Interviewer: Which surface of the target does the binder cover?

Designer: The exposed edge of a beta sheet and its neighbouring loops, on a DUF1850 domain-containing protein from Pseudomonadota. The 65-residue minibinder lays a strand along that edge, with a helix alongside. All structures and outcomes here are computed predictions, untested by experiment.

Interviewer: The target sequence is: MNAICLLIAGVVHSSLTGQAFTLLWEHSVEKTRWEERYRIVGDRLELIEARVQGLGAGMEPAANAIMDQGWWKWKPERERLSELQLRFSTYAADYRICWPERCAALGSLLDGSLVNGDIVELRPCAAGAAQGAQR

The starting binder, our first reference, is: SKESVDVVTFHFLGIPLEIEFTSKESLEEIFKKVEKEVKKKVPKEYSEEAIKEGKKAIESFLKRR

Modelled complex:
């Protein structure tokens, strides 16, 4: 069974079982809403769809983006992610993750370990492998 | 095959910055891509810091490979 692992400094803090998840957050400066839906494919993340509400300063939609009810939506053209890192910032609204089980704030999944500037890594893992990472 | 493609995405101030590169590109070439991506998406006031962080993300990824 596939999962997404949440790591800080190479240490797994959470394992969220599922084949897909949605990452939700707010742009720290313009407070625009972002949503990205990912699917786990092997050891990589495939961005299936992204949405941005009211394109803020510093954000530019993909060339193939379309406007839908106040949201710019686009699909990735080809490449799956090898690495996804989130620099935690007290200026951004808390990142939220939705997986098949439920939705939760990123901080609640990392048990209060986050400080401003921490790097949270999202990495595909097998459910057994995620448990083994804590041996 | 010898040609592999990696995509490293890092967020800075909630801004996703995506760097795509192949196994044949030098670190210098990849760093230029970081600068280009930051210049494109990050307000000028934060560009220097975002570039530094993007380079760190690339170096960290490559060290782990």
């Amino acid at each position: 069974m596939n999962a997404i692992c949440l790591l800080i400094a190479g240490v797994v803090h959470s394992s969220l079982t599922g084949q897909a998840f949605t990452l939700l957050w707010e742009h720290s400066v313009e407070k625009t809403r972002w949503e990205e839906r990912y699917r786990i494919v092997g050891d990589r993340l495939e961005l299936i769809e992204a949405r941005v509400q009211g394109l803020g300063a510093g954000m530019e939609p993909a060339a193939n983006a379309i406007m839908d009810q106040g949201w710019w939506k686009w699909k990735p053209e080809r490449e799956r992610l090898s690495e996804l890192q989130l620099r935690f910032s007290t200026y951004a609204a808390d990142y939220r993750i939705c997986w098949p089980e439920r939705c939760a704030a990123l901080g609640s999944l990392l048990d209060g370990s986050l400080v401003n500037g921490d790097i949270v890594e999202l990495r595909p893992c097998a459910a057994g492998a995620a448990q083994g990472a804590q041996r | 095959s010898k040609e592999s493609v990696d995509v490293v995405t890092f967020h800075f101030l909630g801004i996703p910055l995506e760097i795509e590169f192949t196994s044949k590109e030098s670190l210098e070439e990849i760093f230029k891509k970081v600068e280009k991506e930051v210049k494109k998406k990050v307000p000028k006031e934060y560009s220097e810091e975002a570039i530094k962080e993007g380079k760190k993300a690339i170096e960290s990824f490559l060290k782990r490979r």

Each variant alters the reference, the best design so far. Take Val42→Tyr + Arg64→Met. The binder's loop residue Val42 has no steady contact, while its helical Arg64 forms salt bridges with target Glu83 and Glu121, close to Arg123. Would this be a step backward?

Designer: Yes, predicted binding worsens greatly, and no reliable pose emerges. Losing the salt bridges is a plausible cause, but this variant cannot separate the two changes.

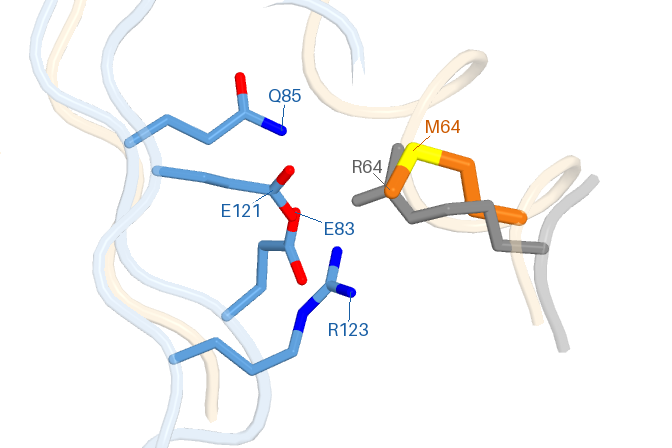
Arg64→Met laid onto the earlier pose, with the old side chain gray, the new one orange, and target Glu83, Gln85, Glu121 and Arg123 blue. Only one of the repeated predictions is pictured each time, with dashes for its possible hydrogen bonds; only those that persist from model to model count as bonds in the text.

Interviewer: In Glu3→Asp + Glu20→Arg, loop residue Glu3 makes no lasting contact, and Glu20, on the second strand, grazes target Glu79. Is stronger binding predicted?

Designer: Yes, and this becomes the reference. Arg20 rests against Glu79 in a salt bridge, while Asp3 stays free and the first strand loses some packing. Replacing like charges with opposite ones probably helps, though neither change is tried alone.

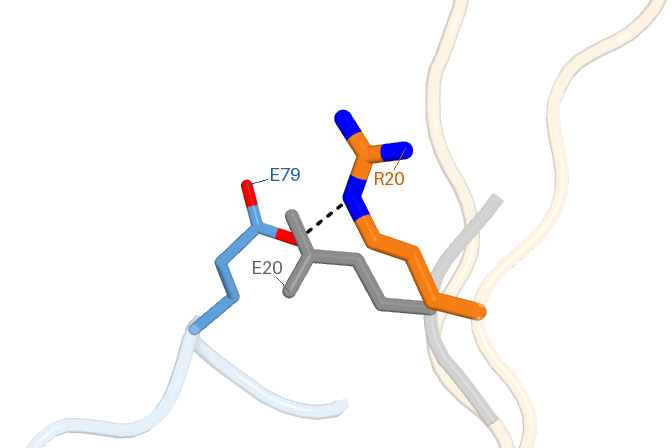
Glu20→Arg beside target Glu79.

Interviewer: Sort Arg64→Met alone, at the position bridging target Glu83 and Glu121: stronger binder, weaker binder or no change?

Designer: A much weaker binder, by prediction. Met64 leans on target Gly10, and binder Val7 loses its backbone pairing with Glu83. This acidic patch appears to need a positive partner.

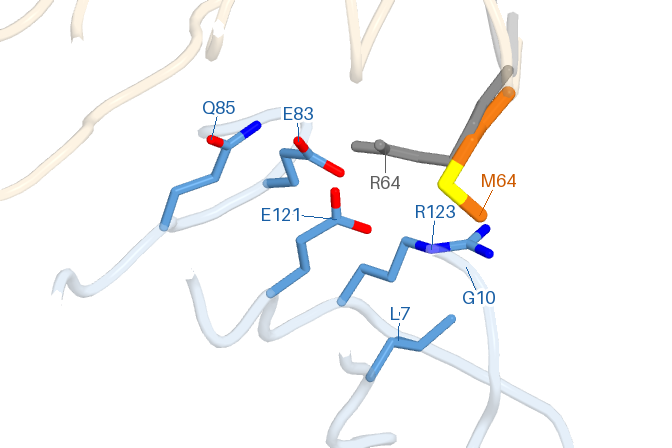
Arg64→Met among target Gly10, Glu83, Glu121 and Arg123.

Interviewer: Ser1→Asp + Glu59→Leu changes a terminal and a helical residue, neither in steady contact. Gain, loss or neutral?

Designer: A large predicted loss. Neither new residue engages the target, yet the pose shifts, breaking binder Asp6's salt bridge to target Arg44 and some backbone pairing. The contacts don't explain why.

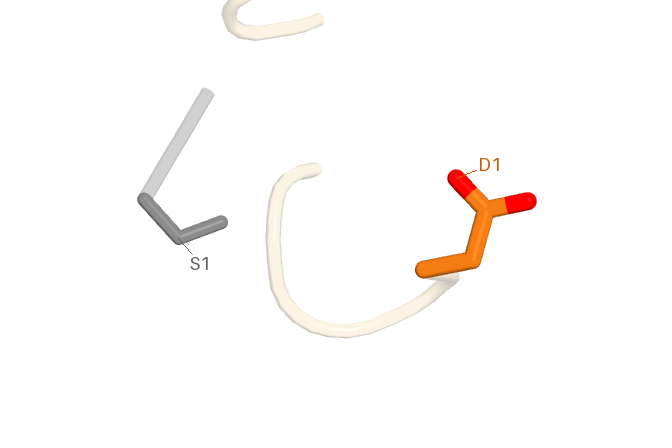
Ser1→Asp with the old binder laid onto the new pose, and no target residue close enough to draw.

Interviewer: Phe10, on the first strand, brushes target Gln85, and helical Glu53 lies against target Arg87. What happens to affinity with Phe10→Met + Glu53→His?

Designer: Predicted affinity falls sharply, and the binder sits differently. His53 meets target Trp25 and hydrogen-bonds to His27, while Met10 skims Tyr95. Removing the acid beside Arg87 may help unseat the original arrangement.

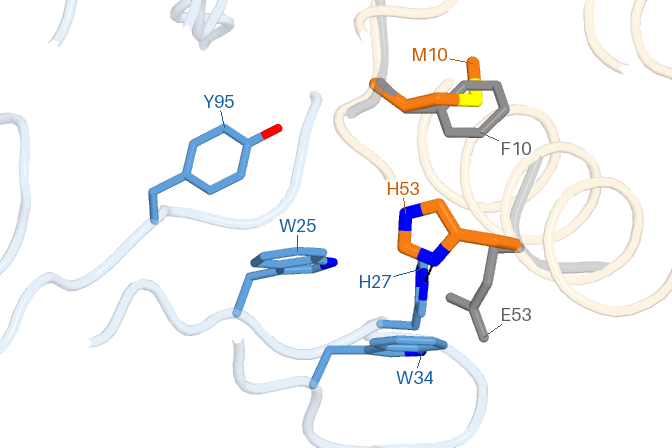
Phe10→Met + Glu53→His near target Trp25, His27, Trp34 and Tyr95, with the old binder laid onto the new pose.

Interviewer: The binder's strand residue His11 nestles against target Trp25, Leu86 and Tyr95, hydrogen-bonding to Tyr95 and the backbone of Gln85. Its loop residue Glu25 is free. Does His11→Tyr + Glu25→Asp compromise binding?

Designer: Yes, severely, in the prediction. Tyr11 reaches further, to target Leu23 and Leu84, and hydrogen-bonds to Glu36 and Tyr38, but no longer to Tyr95. Binder Asp6, Thr9 and Pro16 lose packing. The larger ring may displace its neighbours, although Asp25, still free, could contribute.

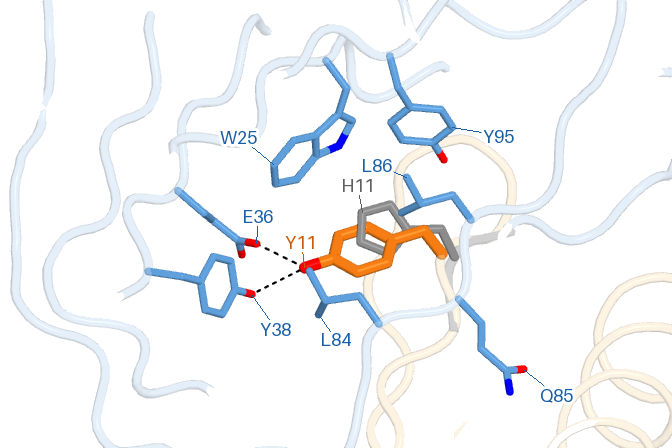
His11→Tyr among target Trp25, Glu36, Tyr38, Leu86 and Tyr95.

Interviewer: Would His11→Ser, in that same pocket, be a step backward?

Designer: Yes, modelled binding is far worse, with no dependable pose. Serine is probably too small to fill the pocket or reach target Tyr95.

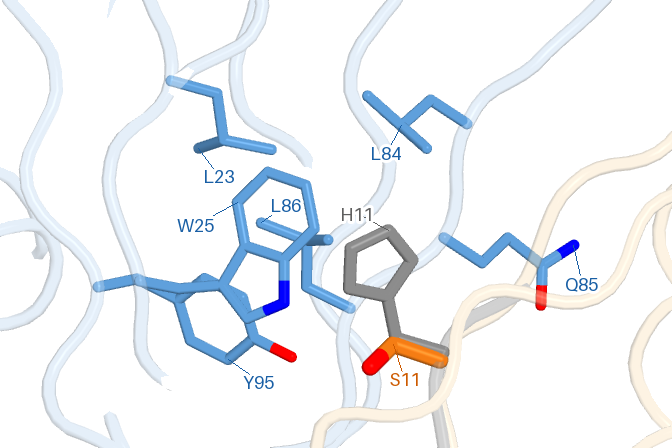
His11→Ser laid onto the earlier pose, near target Trp25, Leu86 and Tyr95.

Interviewer: On the first strand, Asp6 salt-bridges target Arg44 and hydrogen-bonds to Ser82. On the second, Pro16 rests on target Trp25. Does Asp6→Asn + Pro16→Ile bring stronger binding?

Designer: No, predicted binding weakens drastically, and the pose is uncertain. Losing either the charge or proline's rigid ring could be responsible.

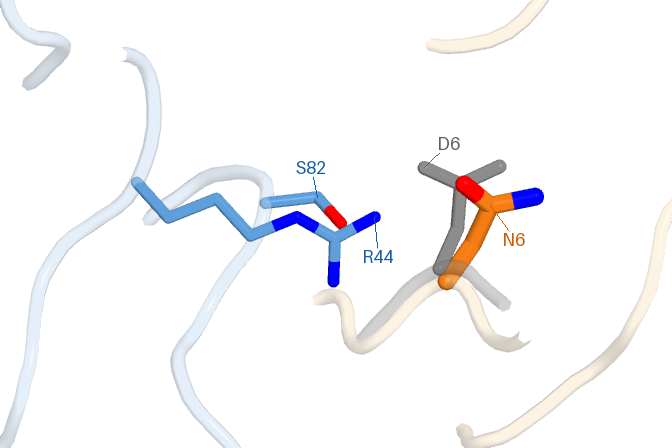
Asp6→Asn beside target Arg44 and Ser82.

Interviewer: Loop residue Leu13 makes backbone hydrogen bonds with target Ser28, and helical Phe61 covers target Ser82 and Glu83. Where does Leu13→His + Phe61→Tyr belong: stronger, weaker or unchanged?

Designer: Much weaker, as modelled. His13 loses the backbone-to-backbone bond. Tyr61 hydrogen-bonds to Ser82, while binder Asp6 lets go of both Ser82 and Arg44. The new hydroxyl may compete with Asp6.

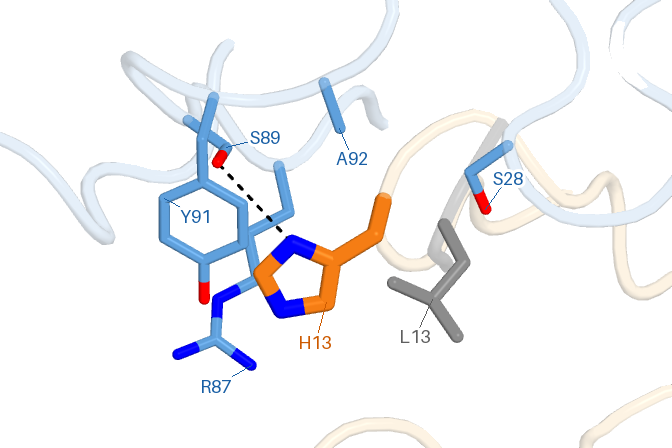
Leu13→His near target Ser28, Arg87 and Tyr91.

Interviewer: Label Phe10→Lys, where the ring lightly touches target Gln85: gain, loss or neutral?

Designer: A predicted loss. Lys10 does pack against Gln85, but a flexible, charged chain probably covers this surface less well than an aromatic ring.

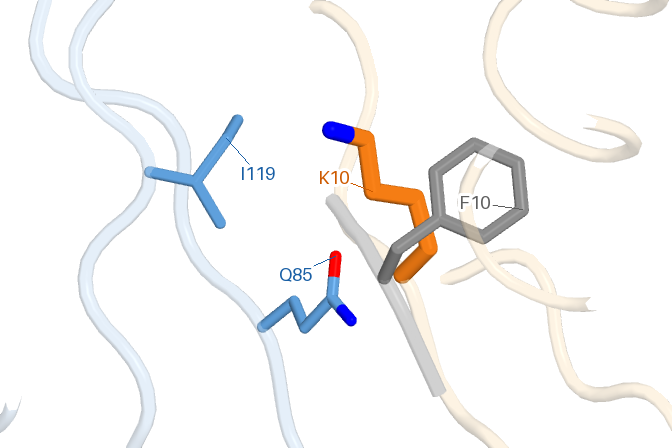
Phe10→Lys beside target Gln85 and Ile119.

Interviewer: Binder Arg20 pairs with target Glu79, and Arg64 with Glu83 and Glu121. What does Arg20→Asn + Arg64→Asn do to affinity?

Designer: Computed affinity drops steeply. Asn20 loses contact, Asn64 only grazes the target, and binder Asp6 loses its partners. Binder Ser60 gains a hydrogen bond to Glu121, but short, neutral amides seem poor substitutes for arginine here.

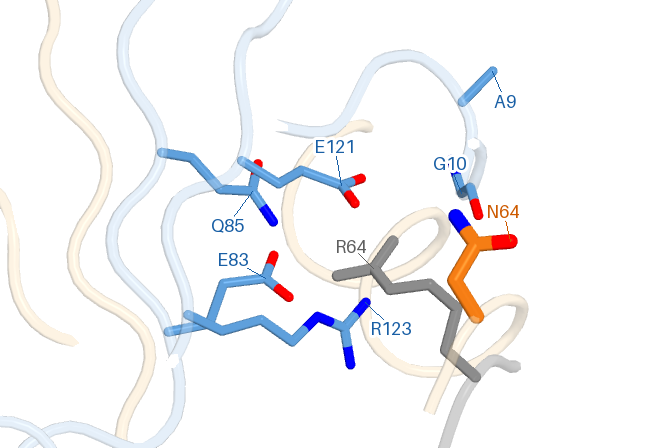
Arg64→Asn near target Gly10, Glu83, Glu121 and Arg123.

Interviewer: In the helix, Ser47 has no steady partner, and Ala57 makes a hydrogen bond from its backbone to target Gln85. Does Ser47→Gln + Ala57→Gly compromise binding?

Designer: No, it's a predicted improvement, and both changes carry forward. Gln47 stays free and Gly57 keeps the bond. Binder Val8 now meets Gln85 and Ser60 bonds to Glu121, though Thr9 leaves target Leu81. Removing the methyl may let the helix settle closer, or glutamine may stabilize it.

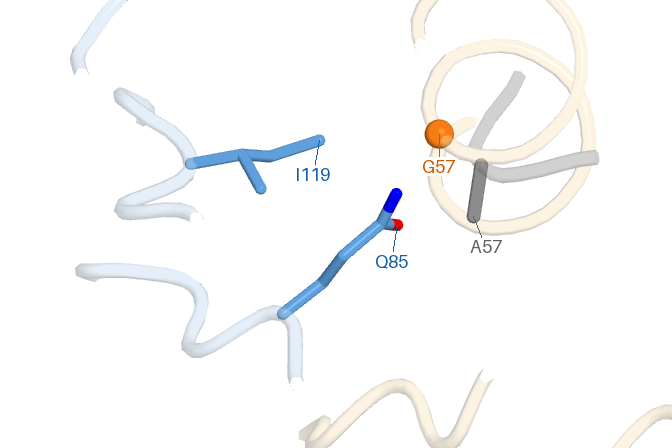
Ala57→Gly beside target Gln85 and Ile119.

Interviewer: Glu18, on the second strand, just reaches target Arg78 and Leu81. Would Glu18→Met be a step backward?

Designer: No, the prediction is more like standing still, so the reference stays. Met18 lies against target Glu79, and small gains and losses elsewhere seem to cancel.

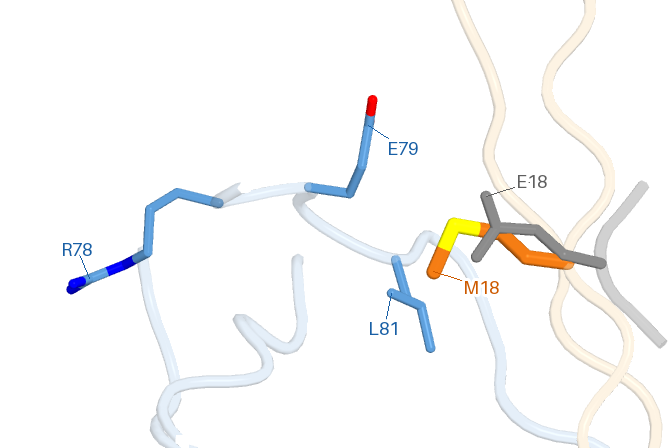
Glu18→Met near target Arg78, Glu79 and Leu81.

Interviewer: Loop residue Pro43 touches target Val29, and Arg64 still bridges the two glutamates near target Arg123. Does Pro43→Val + Arg64→Glu strengthen binding?

Designer: No, expected binding is far weaker. Val43 loses contact. Glu64 gains a salt bridge to Arg123 and a hydrogen bond to Gly10's backbone, but faces Glu83 and Glu121. Repulsion likely outweighs those gains, though the proline's removal may matter too.

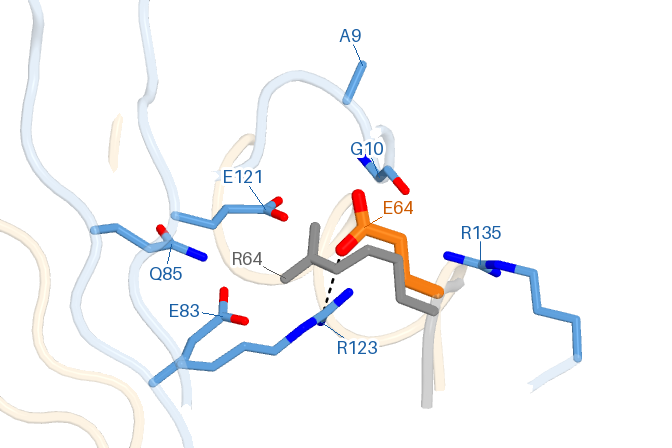
Arg64→Glu among target Gly10, Glu83, Glu121 and Arg123.

Interviewer: Val8, on the first strand, rests on target Gln85. Is Val8→Asn stronger, weaker or unchanged?

Designer: Weaker, by prediction. Asn8 contacts target Glu83 instead. Valine favors strand geometry and asparagine much less so, which may loosen the paired edge.

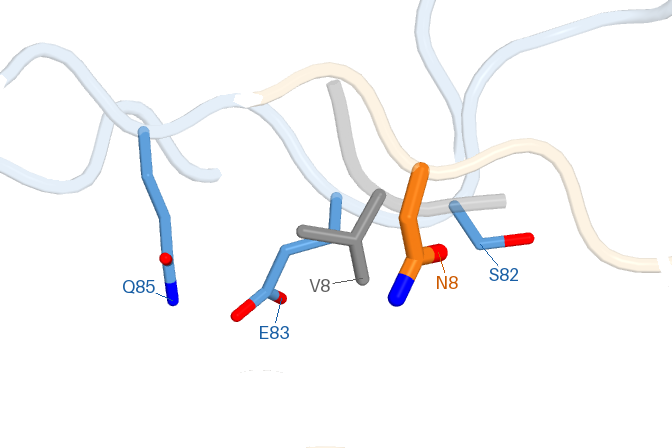
Val8→Asn beside target Ser82, Glu83 and Gln85.

Interviewer: Helical Gly54 has no steady target contact. Is Gly54→Val a gain, a loss or neutral?

Designer: A predicted gain, and the new reference. Val54 doesn't engage the target either, so contacts offer no explanation. It may improve the binder's internal packing.

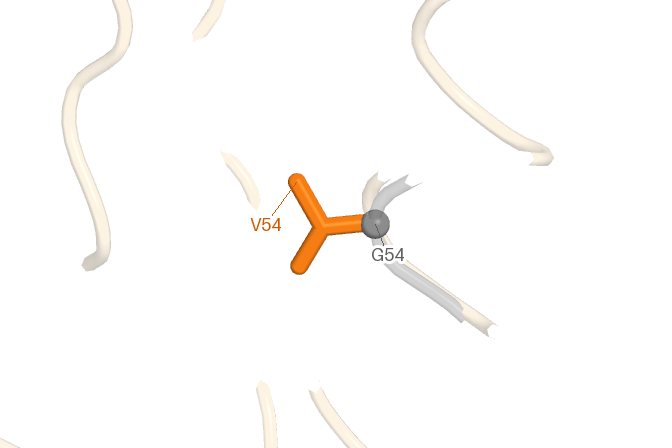
Gly54→Val, with no target residue close enough to draw.

Interviewer: Phe61 lies over target Ser82 and Glu83. What happens to affinity with Phe61→Leu?

Designer: Predicted affinity holds about steady, and the reference stays. Leu61 keeps only the Glu83 contact. Binder Val7 picks up target Glu79, while Asp6 loses its bridge to Arg44. A smaller nonpolar side chain apparently suffices.

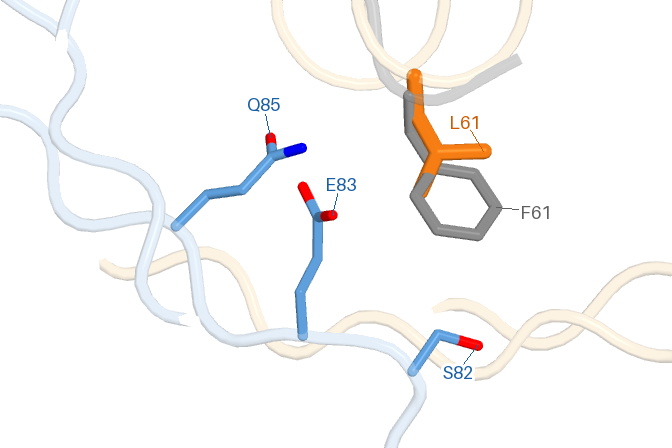
Phe61→Leu beside target Ser82, Glu83 and Gln85.

Interviewer: Which design is best overall?

Designer: The one carrying Glu3→Asp + Glu20→Arg + Ser47→Gln + Gly54→Val + Ala57→Gly, predicted to bind far better than the start, with a confidently modelled interface.

Its sequence is: SKDSVDVVTFHFLGIPLEIRFTSKESLEEIFKKVEKEVKKKVPKEYQEEAIKEVKKGIESFLKRR

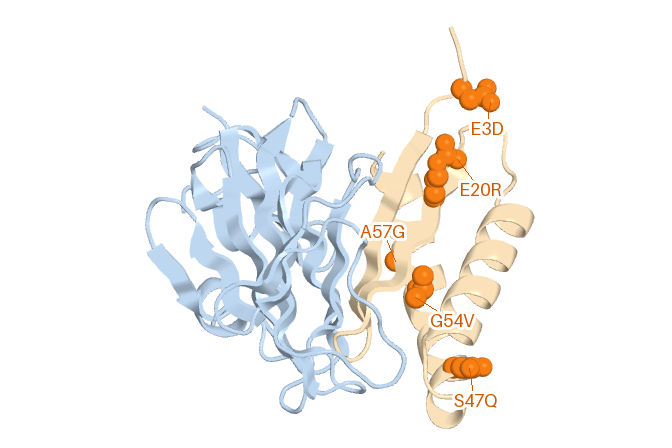
The final complex, with the target pale blue, the binder pale orange and side chains that differ from the start as orange spheres.

Interviewer: What does this target want from a binder?

Designer: The predictions favor a strand paired with the target's backbone from Ser82 to Arg87, with strand-friendly Val8, aromatic Phe10, and His11 fitted between target Trp25, Leu86 and Tyr95. They favor matched charges: binder Arg64 against Glu83 and Glu121, Arg20 against Glu79, Asp6 against Arg44, and Glu53 against Arg87. Arg64 has the clearest support, since the others change only in pairs.

In the helix, they favor valine at 54, a nonpolar residue at 61 and, tentatively, glycine at 57. They argue against a neutral or acidic residue at 64, resizing His11, putting asparagine at 8 or lysine at 10, and assuming that added contacts help or that residues away from the interface can be changed freely.